# Editing a minibinder against a bacterial four-helix bundle protein

The starting design is a helical minibinder of 94 residues, modelled lying against the helices of a bacterial four-helix bundle protein. All structures and binding effects described here are computed, and none has been measured.

Target sequence: MFKFENLKVYQKALVFADIVYRITNSWPKQEIYGLTNQFRRAAISIALNIAEGSSRTNKDFSHFLSLARGSCFECVAILMIAKNQKLITNNQYLDIYGKCLEMSKMLSSLRTKINGN

Starting binder sequence: SDEDMLKLMPESVEKISKLPKKKQAIKNSLLAIAAKAYGEGNESVFNVAMNYIKTLAGNKELEAIYDKYKDEDDEAFYMKATLELVEKVADKLQ

This is the structural model for those sequences.
Amino acid sequence: MFKFENLKVYQKALVFADIVYRITNSWPKQEIYGLTNQFRRAAISIALNIAEGSSRTNKDFSHFLSLARGSCFECVAILMIAKNQKLITNNQYLDIYGKCLEMSKMLSSLRTKINGN
Amino acid sequence: SDEDMLKLMPESVEKISKLPKKKQAIKNSLLAIAAKAYGEGNESVFNVAMNYIKTLAGNKELEAIYDKYKDEDDEAFYMKATLELVEKVADKLQ
């Protein structure tokens, strides 16, 4: 079992990526091209950056946690765009927004812990 | 702060929602670039992207991107404009 598999934020990032994939399956294919692919890529990047960083030094891990946090904020921006384009319900918006915020806080806390702050 | 950034994004989306669809796409691309940079702690990229957002109206570089791809369908426009915006932001940092 890889070390990162036990990180709560990694487990949440995998669940989040699955949610994004499922939600975007219902999006119109004509509008799918840029926004759907961007959302899915940003979502999975959260988990991938946590996983890659976990095998490295603490300094490198901190950097990858910053990249993962960037992907969380990218997801929030895309989520707001999707809401403006009426691609998601208000309930979907609030749920996904809350998950992004939770993960961004967990990533910041983990970054602080590994830097000894 | 994260709160300041989160307040800026809804205001920006609401404020320019009356722009033509392809000009909205340019702003949406810049918002995504800015948000990613902010989350990474990349102040340089964030500041460049935010400046493009603030100067969207009348910005000749952004008008050139619009004019170059305006005849593309909305999906191709978004992808091609986003790729060029990433390059423009990177160029500003060199």
């Amino acid at each position: 079992m890889f070390k990162f598999e036990n990180l709560k934020v990694y487990q949440k990032a995998l669940v989040f990526a699955d949610i994004v994939y499922r939600i975007t399956n219902s999006w119109p294919k004509q509008e799918i091209y840029g926004l759907t692919n961007q959302f899915r890529r940003a979502a999975i990047s959260i988990a991938l950056n946590i996983a890659e960083g976990s095998s490295r030094t603490n300094k490198d891990f901190s950097h990858f946690l910053s990249l993962a946090r960037g992907s969380c904020f990218e997801c929030v921006a895309i989520l707001m765009i999707a809401k403006n384009q009426k691609l998601i319900t208000n309930n979907q918006y609030l749920d996904i927004y809350g998950k992004c915020l939770e993960m961004s806080k967990m990533l910041s806390s983990l970054r602080t812990k590994i830097n000894g702050n | 702060s994260d709160e300041d950034m989160l307040k800026l994004m809804p205001e920006s989306v609401e404020k320019i929602s009356k722009l033509p669809k392809k000009k909205q796409a340019i702003k949406n691309s810049l918002l995504a670039i800015a948000a990613k940079a902010y989350g990474e702690g990349n102040e340089s990229v964030f500041n460049v992207a935010m400046n493009y957002i603030k100067t969207l109206a009348g910005n000749k570089e952004l008008e050139a991107i619009y004019d170059k791809y305006k005849d593309e369908d909305d999906e191709a426009f978004y992808m091609k404009a986003t790729l060029e915006l990433v390059e423009k932001v990177a160029d500003k940092l060199q």

The binder's first helix lays Leu6, Met9, Pro10 and Val13 along a largely hydrophobic strip of the target, formed by Phe73, Val76, Ala77, Met80 and Asn84, while its Asp2 makes a salt bridge with target Arg69. The second helix covers target residues from Leu67 to Ile81. Further along the binder, Glu75 and Tyr78 reach the target's loop around Tyr33 and the nearby Gln38. Each candidate is made from the incumbent, the best design so far, and compared with it.

## 1. Binder position 39

With leucine in place of Gly39, the candidate is predicted to underperform the incumbent by a wide margin. The glycine's backbone hydrogen-bonds to target Arg69, whereas the leucine version cannot be placed on the target with confidence. The helices probably approach too closely here to admit a bulky side chain.

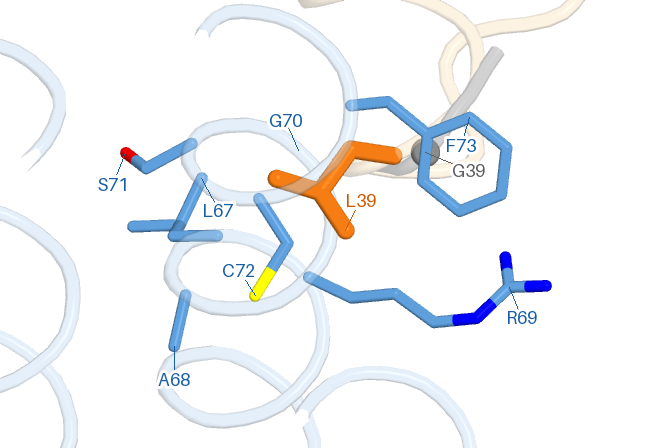
Leucine in place of Gly39, laid onto the earlier pose near target Arg69, Gly70 and Phe73, with the old side chain gray, the new one orange and target residues blue. Here and below, any dashes link polar atoms that lie close in one sampled model; only those that persist from model to model count as bonds in the text.

## 2. Binder position 32

With tyrosine in place of Ala32, predicted affinity stands above the incumbent's. Alanine only grazes the target, while the ring rests against its Gln38, Ile78 and Ile81, apparently filling spare room. Binder Leu6 also gains contact with target Met80. The edit is carried forward.

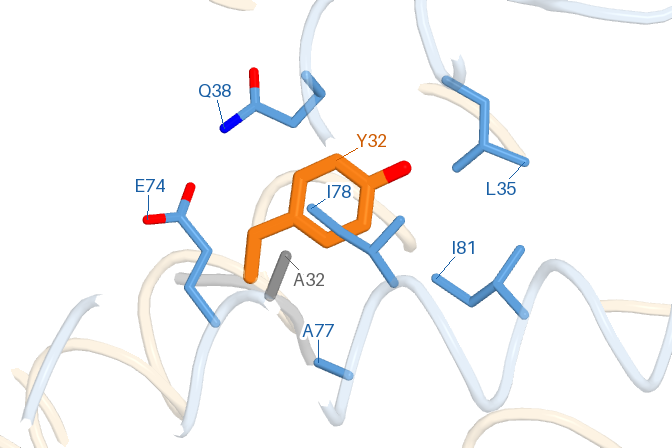
Tyrosine in place of Ala32, with target Gln38, Ile78 and Ile81.

## 3. Binder position 76

Arginine in place of Ala76 brings an increase in computed binding. Alanine has no lasting contact, whereas arginine lies against target Arg41. Arginines can stack, which may offset their like charges, but contacts also shift along the first helix, so the cause is uncertain. This candidate becomes the incumbent.

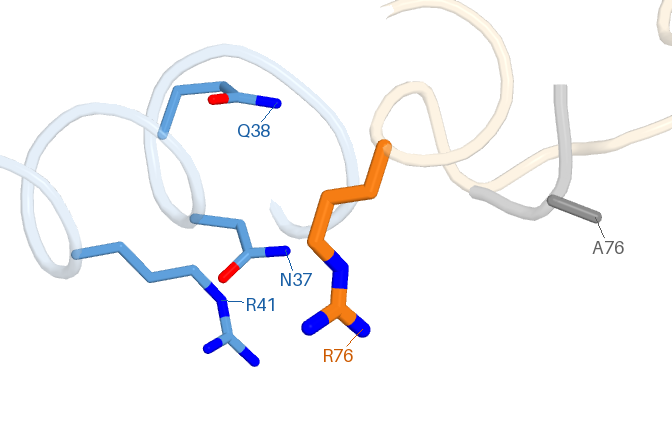
Arginine in place of Ala76, with target Asn37, Gln38 and Arg41.

## 4. Binder positions 31, 32 and 76

Phenylalanine in place of Leu31, arginine in place of Tyr32 and glutamine in place of Arg76 are together a predicted loss for binding. Phe31 settles against target Ala77, Met80 and Ile81, and Arg32 trades contact with Ile81 for a hydrogen bond to Gln38 and a salt bridge to Glu74. However, Gln76 leaves target Arg41, and binder Met9 loses target Val76 and Ala77. No single edit can be blamed.

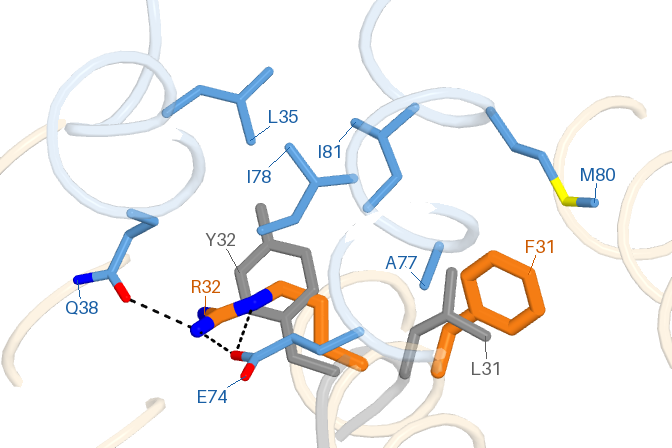
Phenylalanine in place of Leu31 and arginine in place of Tyr32, with target Gln38, Glu74, Met80 and Ile81.

## 5. Binder position 79

From what the model says, glutamine in place of Met79 likely diminishes binding. Methionine brushes target Gln38 and Glu74, glutamine finds no stable partner, and binder Glu75 slips off target Gly34. In these surroundings the polar group seems to gain nothing in return.

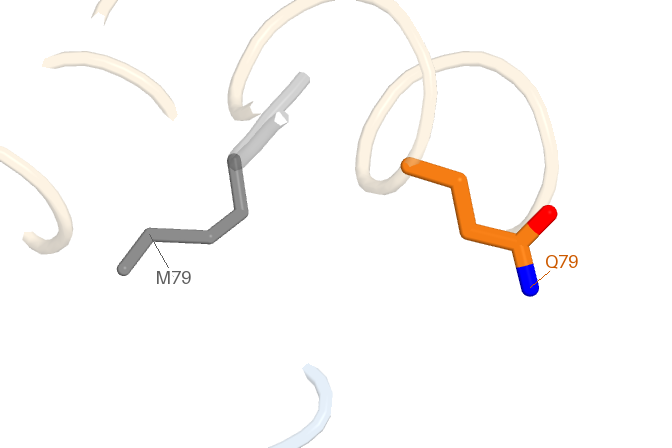
Glutamine in place of Met79, with no target residue near enough to draw.

## 6. Binder positions 9, 13 and 38

With isoleucine in place of Met9, glycine in place of Val13 and histidine in place of Tyr38, predicted affinity turns out far lower. The original residues together cover the target strip from Phe73 to Asn84, and the candidate has no reliable pose. Lost hydrophobic packing and a helix loosened by glycine are both plausible causes.

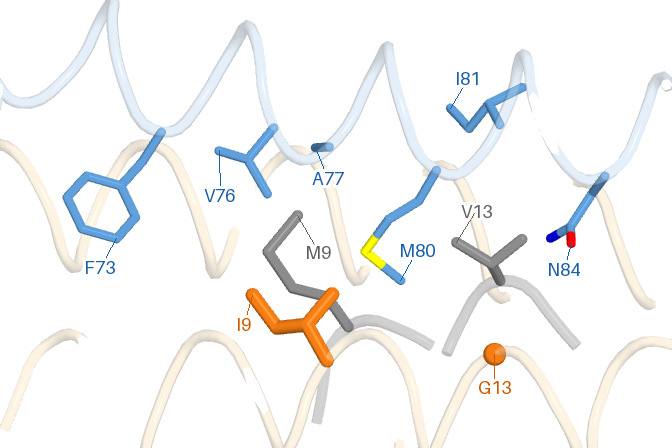
Isoleucine in place of Met9 and glycine in place of Val13, with target Val76, Met80, Ile81 and Asn84.

## 7. Binder positions 74 and 75

With valine in place of Asp74 and asparagine in place of Glu75, the candidate underperforms the incumbent in the prediction. Asp74 had touched target Tyr33, while Glu75 had a backbone hydrogen bond to it and contact with Gly34. Neither replacement holds the target, suggesting that the two edits together loosen this loop's grip.

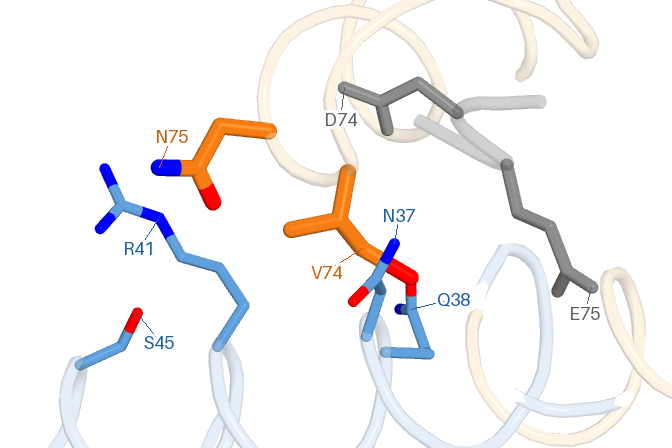
Valine in place of Asp74 and asparagine in place of Glu75, with target Asn37, Gln38 and Arg41.

## 8. Binder position 78

With phenylalanine in place of Tyr78, modelled affinity stands far below the incumbent's. The tyrosine has no steady target contact in the incumbent; phenylalanine touches target Gly34, which binder Glu75 loses. These small changes do not explain so large a cost for removing a hydroxyl.

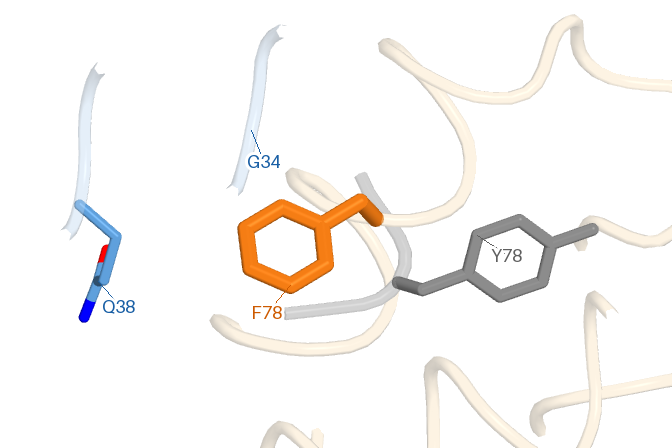
Phenylalanine in place of Tyr78, with target Gly34 and Gln38.

## 9. Binder position 75

Glutamine in place of Glu75 gives a decrease in predicted binding. It touches target Tyr33 but gives up the backbone hydrogen bond and the contact with Gly34. A new hydrogen bond from binder Glu14 to target Asn84 apparently does not compensate.

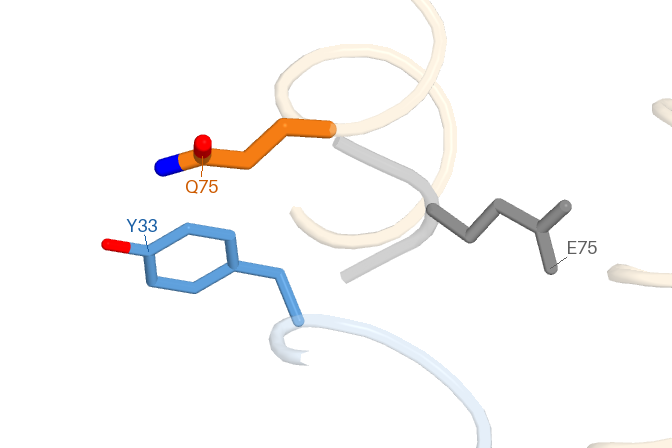
Glutamine in place of Glu75, beside target Tyr33.

## 10. Binder position 2

Tyrosine in place of Asp2 is a large loss for computed binding. Both residues touch target Phe73, but tyrosine cannot keep the salt bridge to Arg69. Binder Leu6 and Met9 each lose a contact too, so the charge pair may anchor this end of the helix.

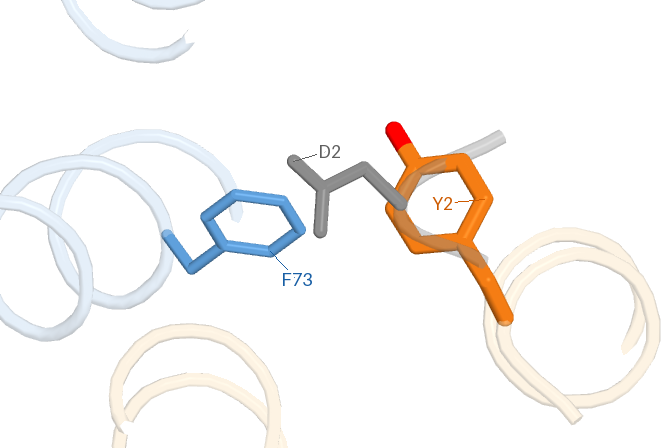
Tyrosine in place of Asp2, beside target Phe73.

## 11. Binder position 6

According to the model, lysine in place of Leu6 likely diminishes binding greatly. Leucine nestles against target Phe73 and Tyr97, whereas lysine holds neither. The binder shifts, and its Asp2 loses the salt bridge to target Arg69. A charge appears poorly suited to this aromatic patch.

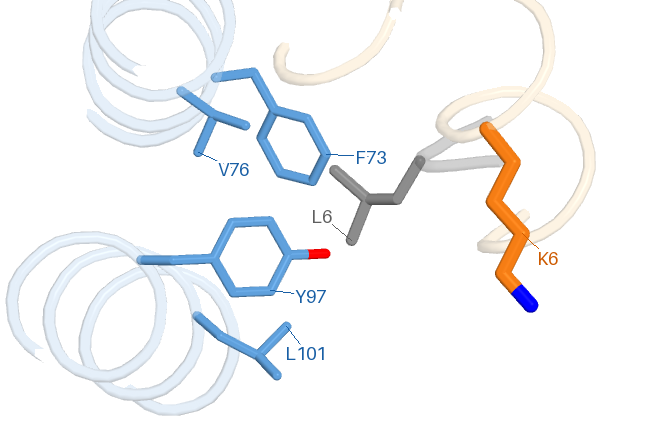
Lysine in place of Leu6, with target Phe73, Val76, Tyr97 and Leu101.

## 12. Binder positions 10 and 73

With alanine in place of Pro10 and glutamate in place of Asp73, expected affinity turns out higher. Alanine keeps proline's contact with target Met80, and glutamate drops a faint contact with target Tyr33. The contacts offer little explanation, though alanine generally suits a helix better than proline does. Both edits are carried forward.

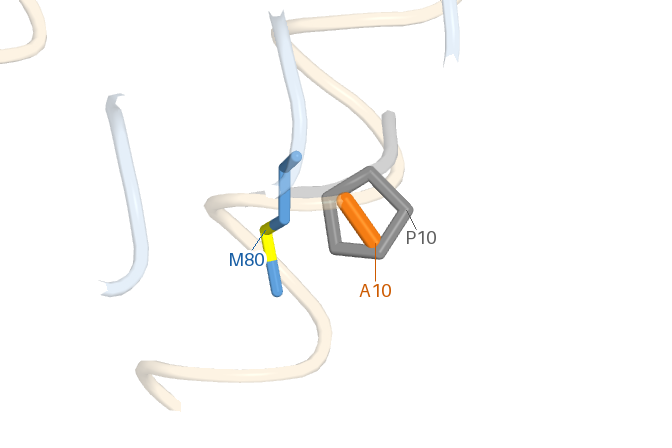
Alanine in place of Pro10, beside target Met80.

## 13. Binder positions 32, 75 and 79

With alanine in place of Tyr32, asparagine in place of Glu75 and glutamine in place of Met79, the candidate is predicted to outperform the incumbent. The ring's contacts go, but a polar network forms. Asn75 hydrogen-bonds to target Gln38, Arg41 and the backbone of Tyr33. Gln79 lies against target Gln38 and hydrogen-bonds to Arg41, and binder Asp74 reaches target Asn37.

Asn75 and Gln79 each appeared in a losing candidate earlier, so their value seems to depend on their neighbours. All three edits pass into the new incumbent.

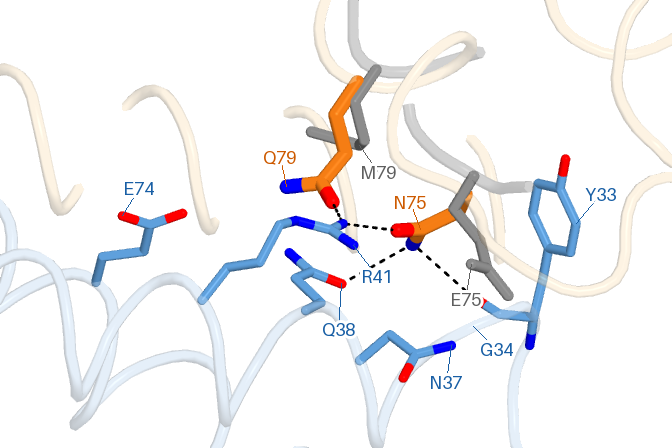
Asparagine in place of Glu75 and glutamine in place of Met79, with target Tyr33, Gln38 and Arg41.

## 14. Binder positions 28, 38 and 79

With tryptophan in place of Asn28, methionine in place of Tyr38 and aspartate in place of Gln79, computed affinity stands far below the incumbent's. Trp28 adds target Tyr33 to its Ile81 contact, Met38 still touches target Phe73, and Asp79 forms a salt bridge with Arg41 while leaving Gln38. Binder Leu6, Met9 and Val13 each lose a contact, however. Disturbance of the first helix may outweigh the additions, though the edit responsible is unknown.

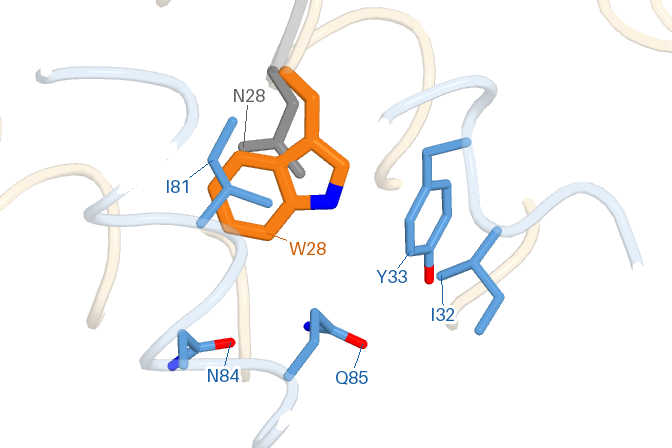
Tryptophan in place of Asn28, with target Tyr33, Ile81 and Asn84.

## 15. Binder position 79

Tyrosine in place of Gln79 brings a decrease in modelled binding. It stays against target Gln38 but hydrogen-bonds to Glu74 instead of Arg41. Binder Asp74 loses target Asn37 and Arg41, and binder Tyr69 loses its backbone hydrogen bond to target Tyr33. Glutamine probably helps hold this network together.

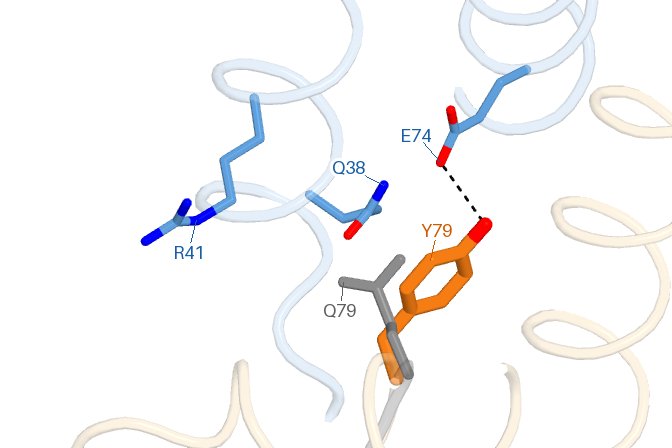
Tyrosine in place of Gln79, with target Gln38, Arg41 and Glu74.

## 16. Binder position 36

Glutamine in place of Lys36 is predicted to be roughly binding-neutral. Both side chains lie against target Gly70 and Glu74, so the positive charge appears dispensable. The incumbent keeps its lysine.

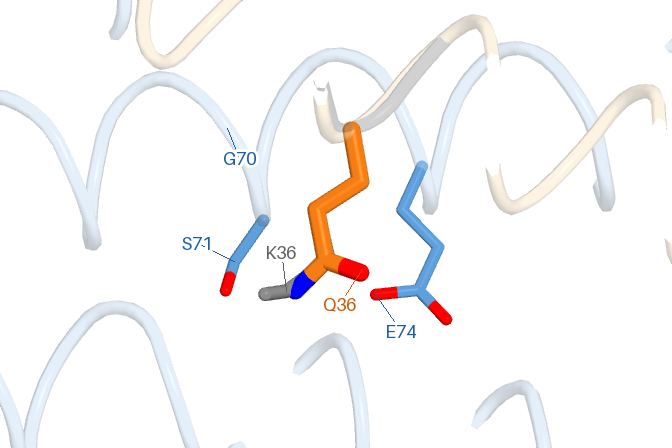
Glutamine in place of Lys36, with target Gly70, Ser71 and Glu74.

## 17. Binder position 75

From what the model says, glutamate in place of Asn75 likely weakens binding sharply. Glutamate still touches target Tyr33 but makes none of asparagine's hydrogen bonds, and binder Tyr69 and Asp74 lose their holds too. This single reversal shows that Asn75 matters in the incumbent, perhaps because its short amide fits where a longer acid does not.

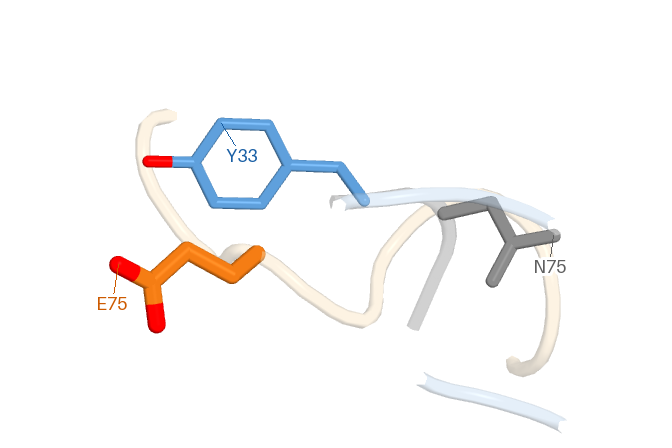
Glutamate in place of Asn75, beside target Tyr33.

## 18. Binder position 36

With glutamate in place of Lys36, predicted affinity turns out lower. Contact with target Gly70 and Glu74 persists, but two negative charges now sit close together, and binder Asn75 loses its hydrogen bonds to target Gln38 and Arg41. Since neutral glutamine is tolerated, repulsion is the likelier cause than the missing lysine.

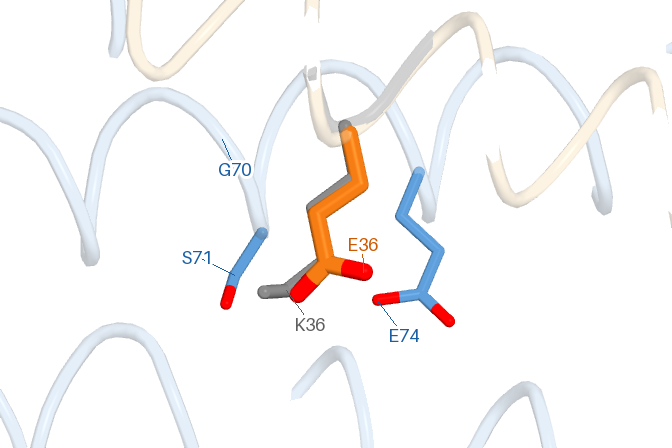
Glutamate in place of Lys36, with target Gly70, Ser71 and Glu74.

## 19. Binder positions 6 and 69

With arginine in place of Leu6 and phenylalanine in place of Tyr69, the candidate is expected to underperform the incumbent. Of leucine's target partners, Phe73, Tyr97 and Leu101, arginine keeps only Tyr97. Phe69 lacks the backbone hydrogen bond to target Tyr33, and binder Asp74 loses its salt bridge to target Arg41. Either edit could be responsible, although the result echoes that of lysine at position 6.

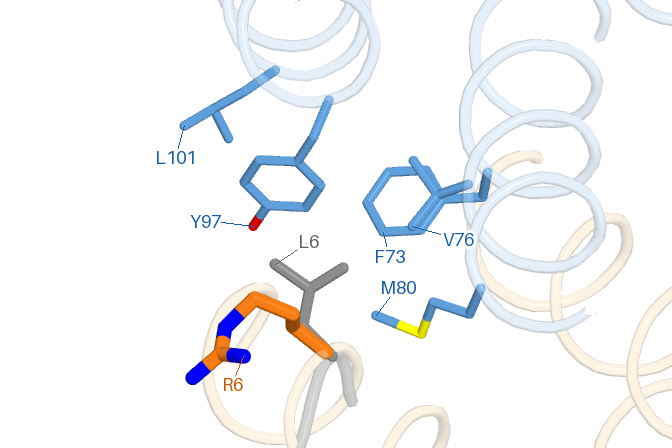
Arginine in place of Leu6, with target Phe73, Tyr97 and Leu101.

## The resulting design

The best design overall is candidate 13, which has a confidently modelled interface and is predicted to bind far better than the start. It carries Ala10, Glu73, Asn75, Arg76 and Gln79, with position 32 back at alanine. Its Glu73 forms a salt bridge with target Lys29, while its Arg76 is not among the steady contacts.

Final binder sequence: SDEDMLKLMAESVEKISKLPKKKQAIKNSLLAIAAKAYGEGNESVFNVAMNYIKTLAGNKELEAIYDKYKDEEDNRFYQKATLELVEKVADKLQ

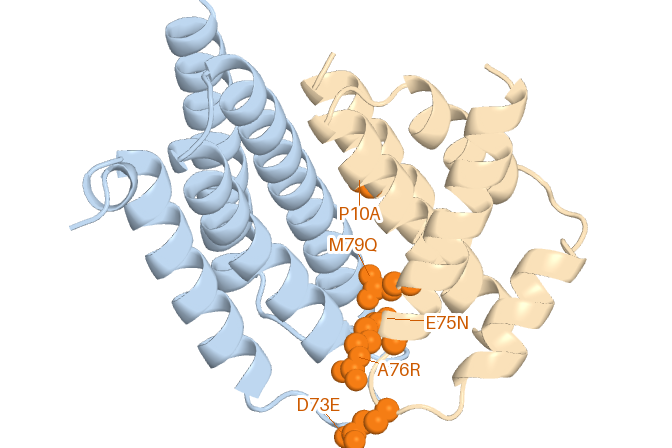
The final complex, with the target pale blue, the binder pale orange and side chains that differ from the start as orange spheres.

## What this target wants

The predictions favor hydrophobic cover for the target surface around Phe73, Met80 and Tyr97. Binder Leu6 supplies this along with Met9, Val13 and Tyr38, although those three were only edited in groups. Beside that surface, they favor an acid at binder position 2 to pair with target Arg69, and glycine at position 39, where the helices meet closely.

Around target Tyr33, Gln38 and Arg41, they favor a cooperating set of polar side chains: amides at binder positions 75 and 79, with the shorter asparagine at 75, supported by Asp74 and Tyr69. Tyrosine is preferred to phenylalanine at position 78, for unclear reasons, and position 36 accepts lysine or glutamine.

The changes to avoid are bulk at binder position 39, a positive charge at 6, an acid at 36 facing target Glu74, and edits that add a local contact while unsettling the first helix or the polar network.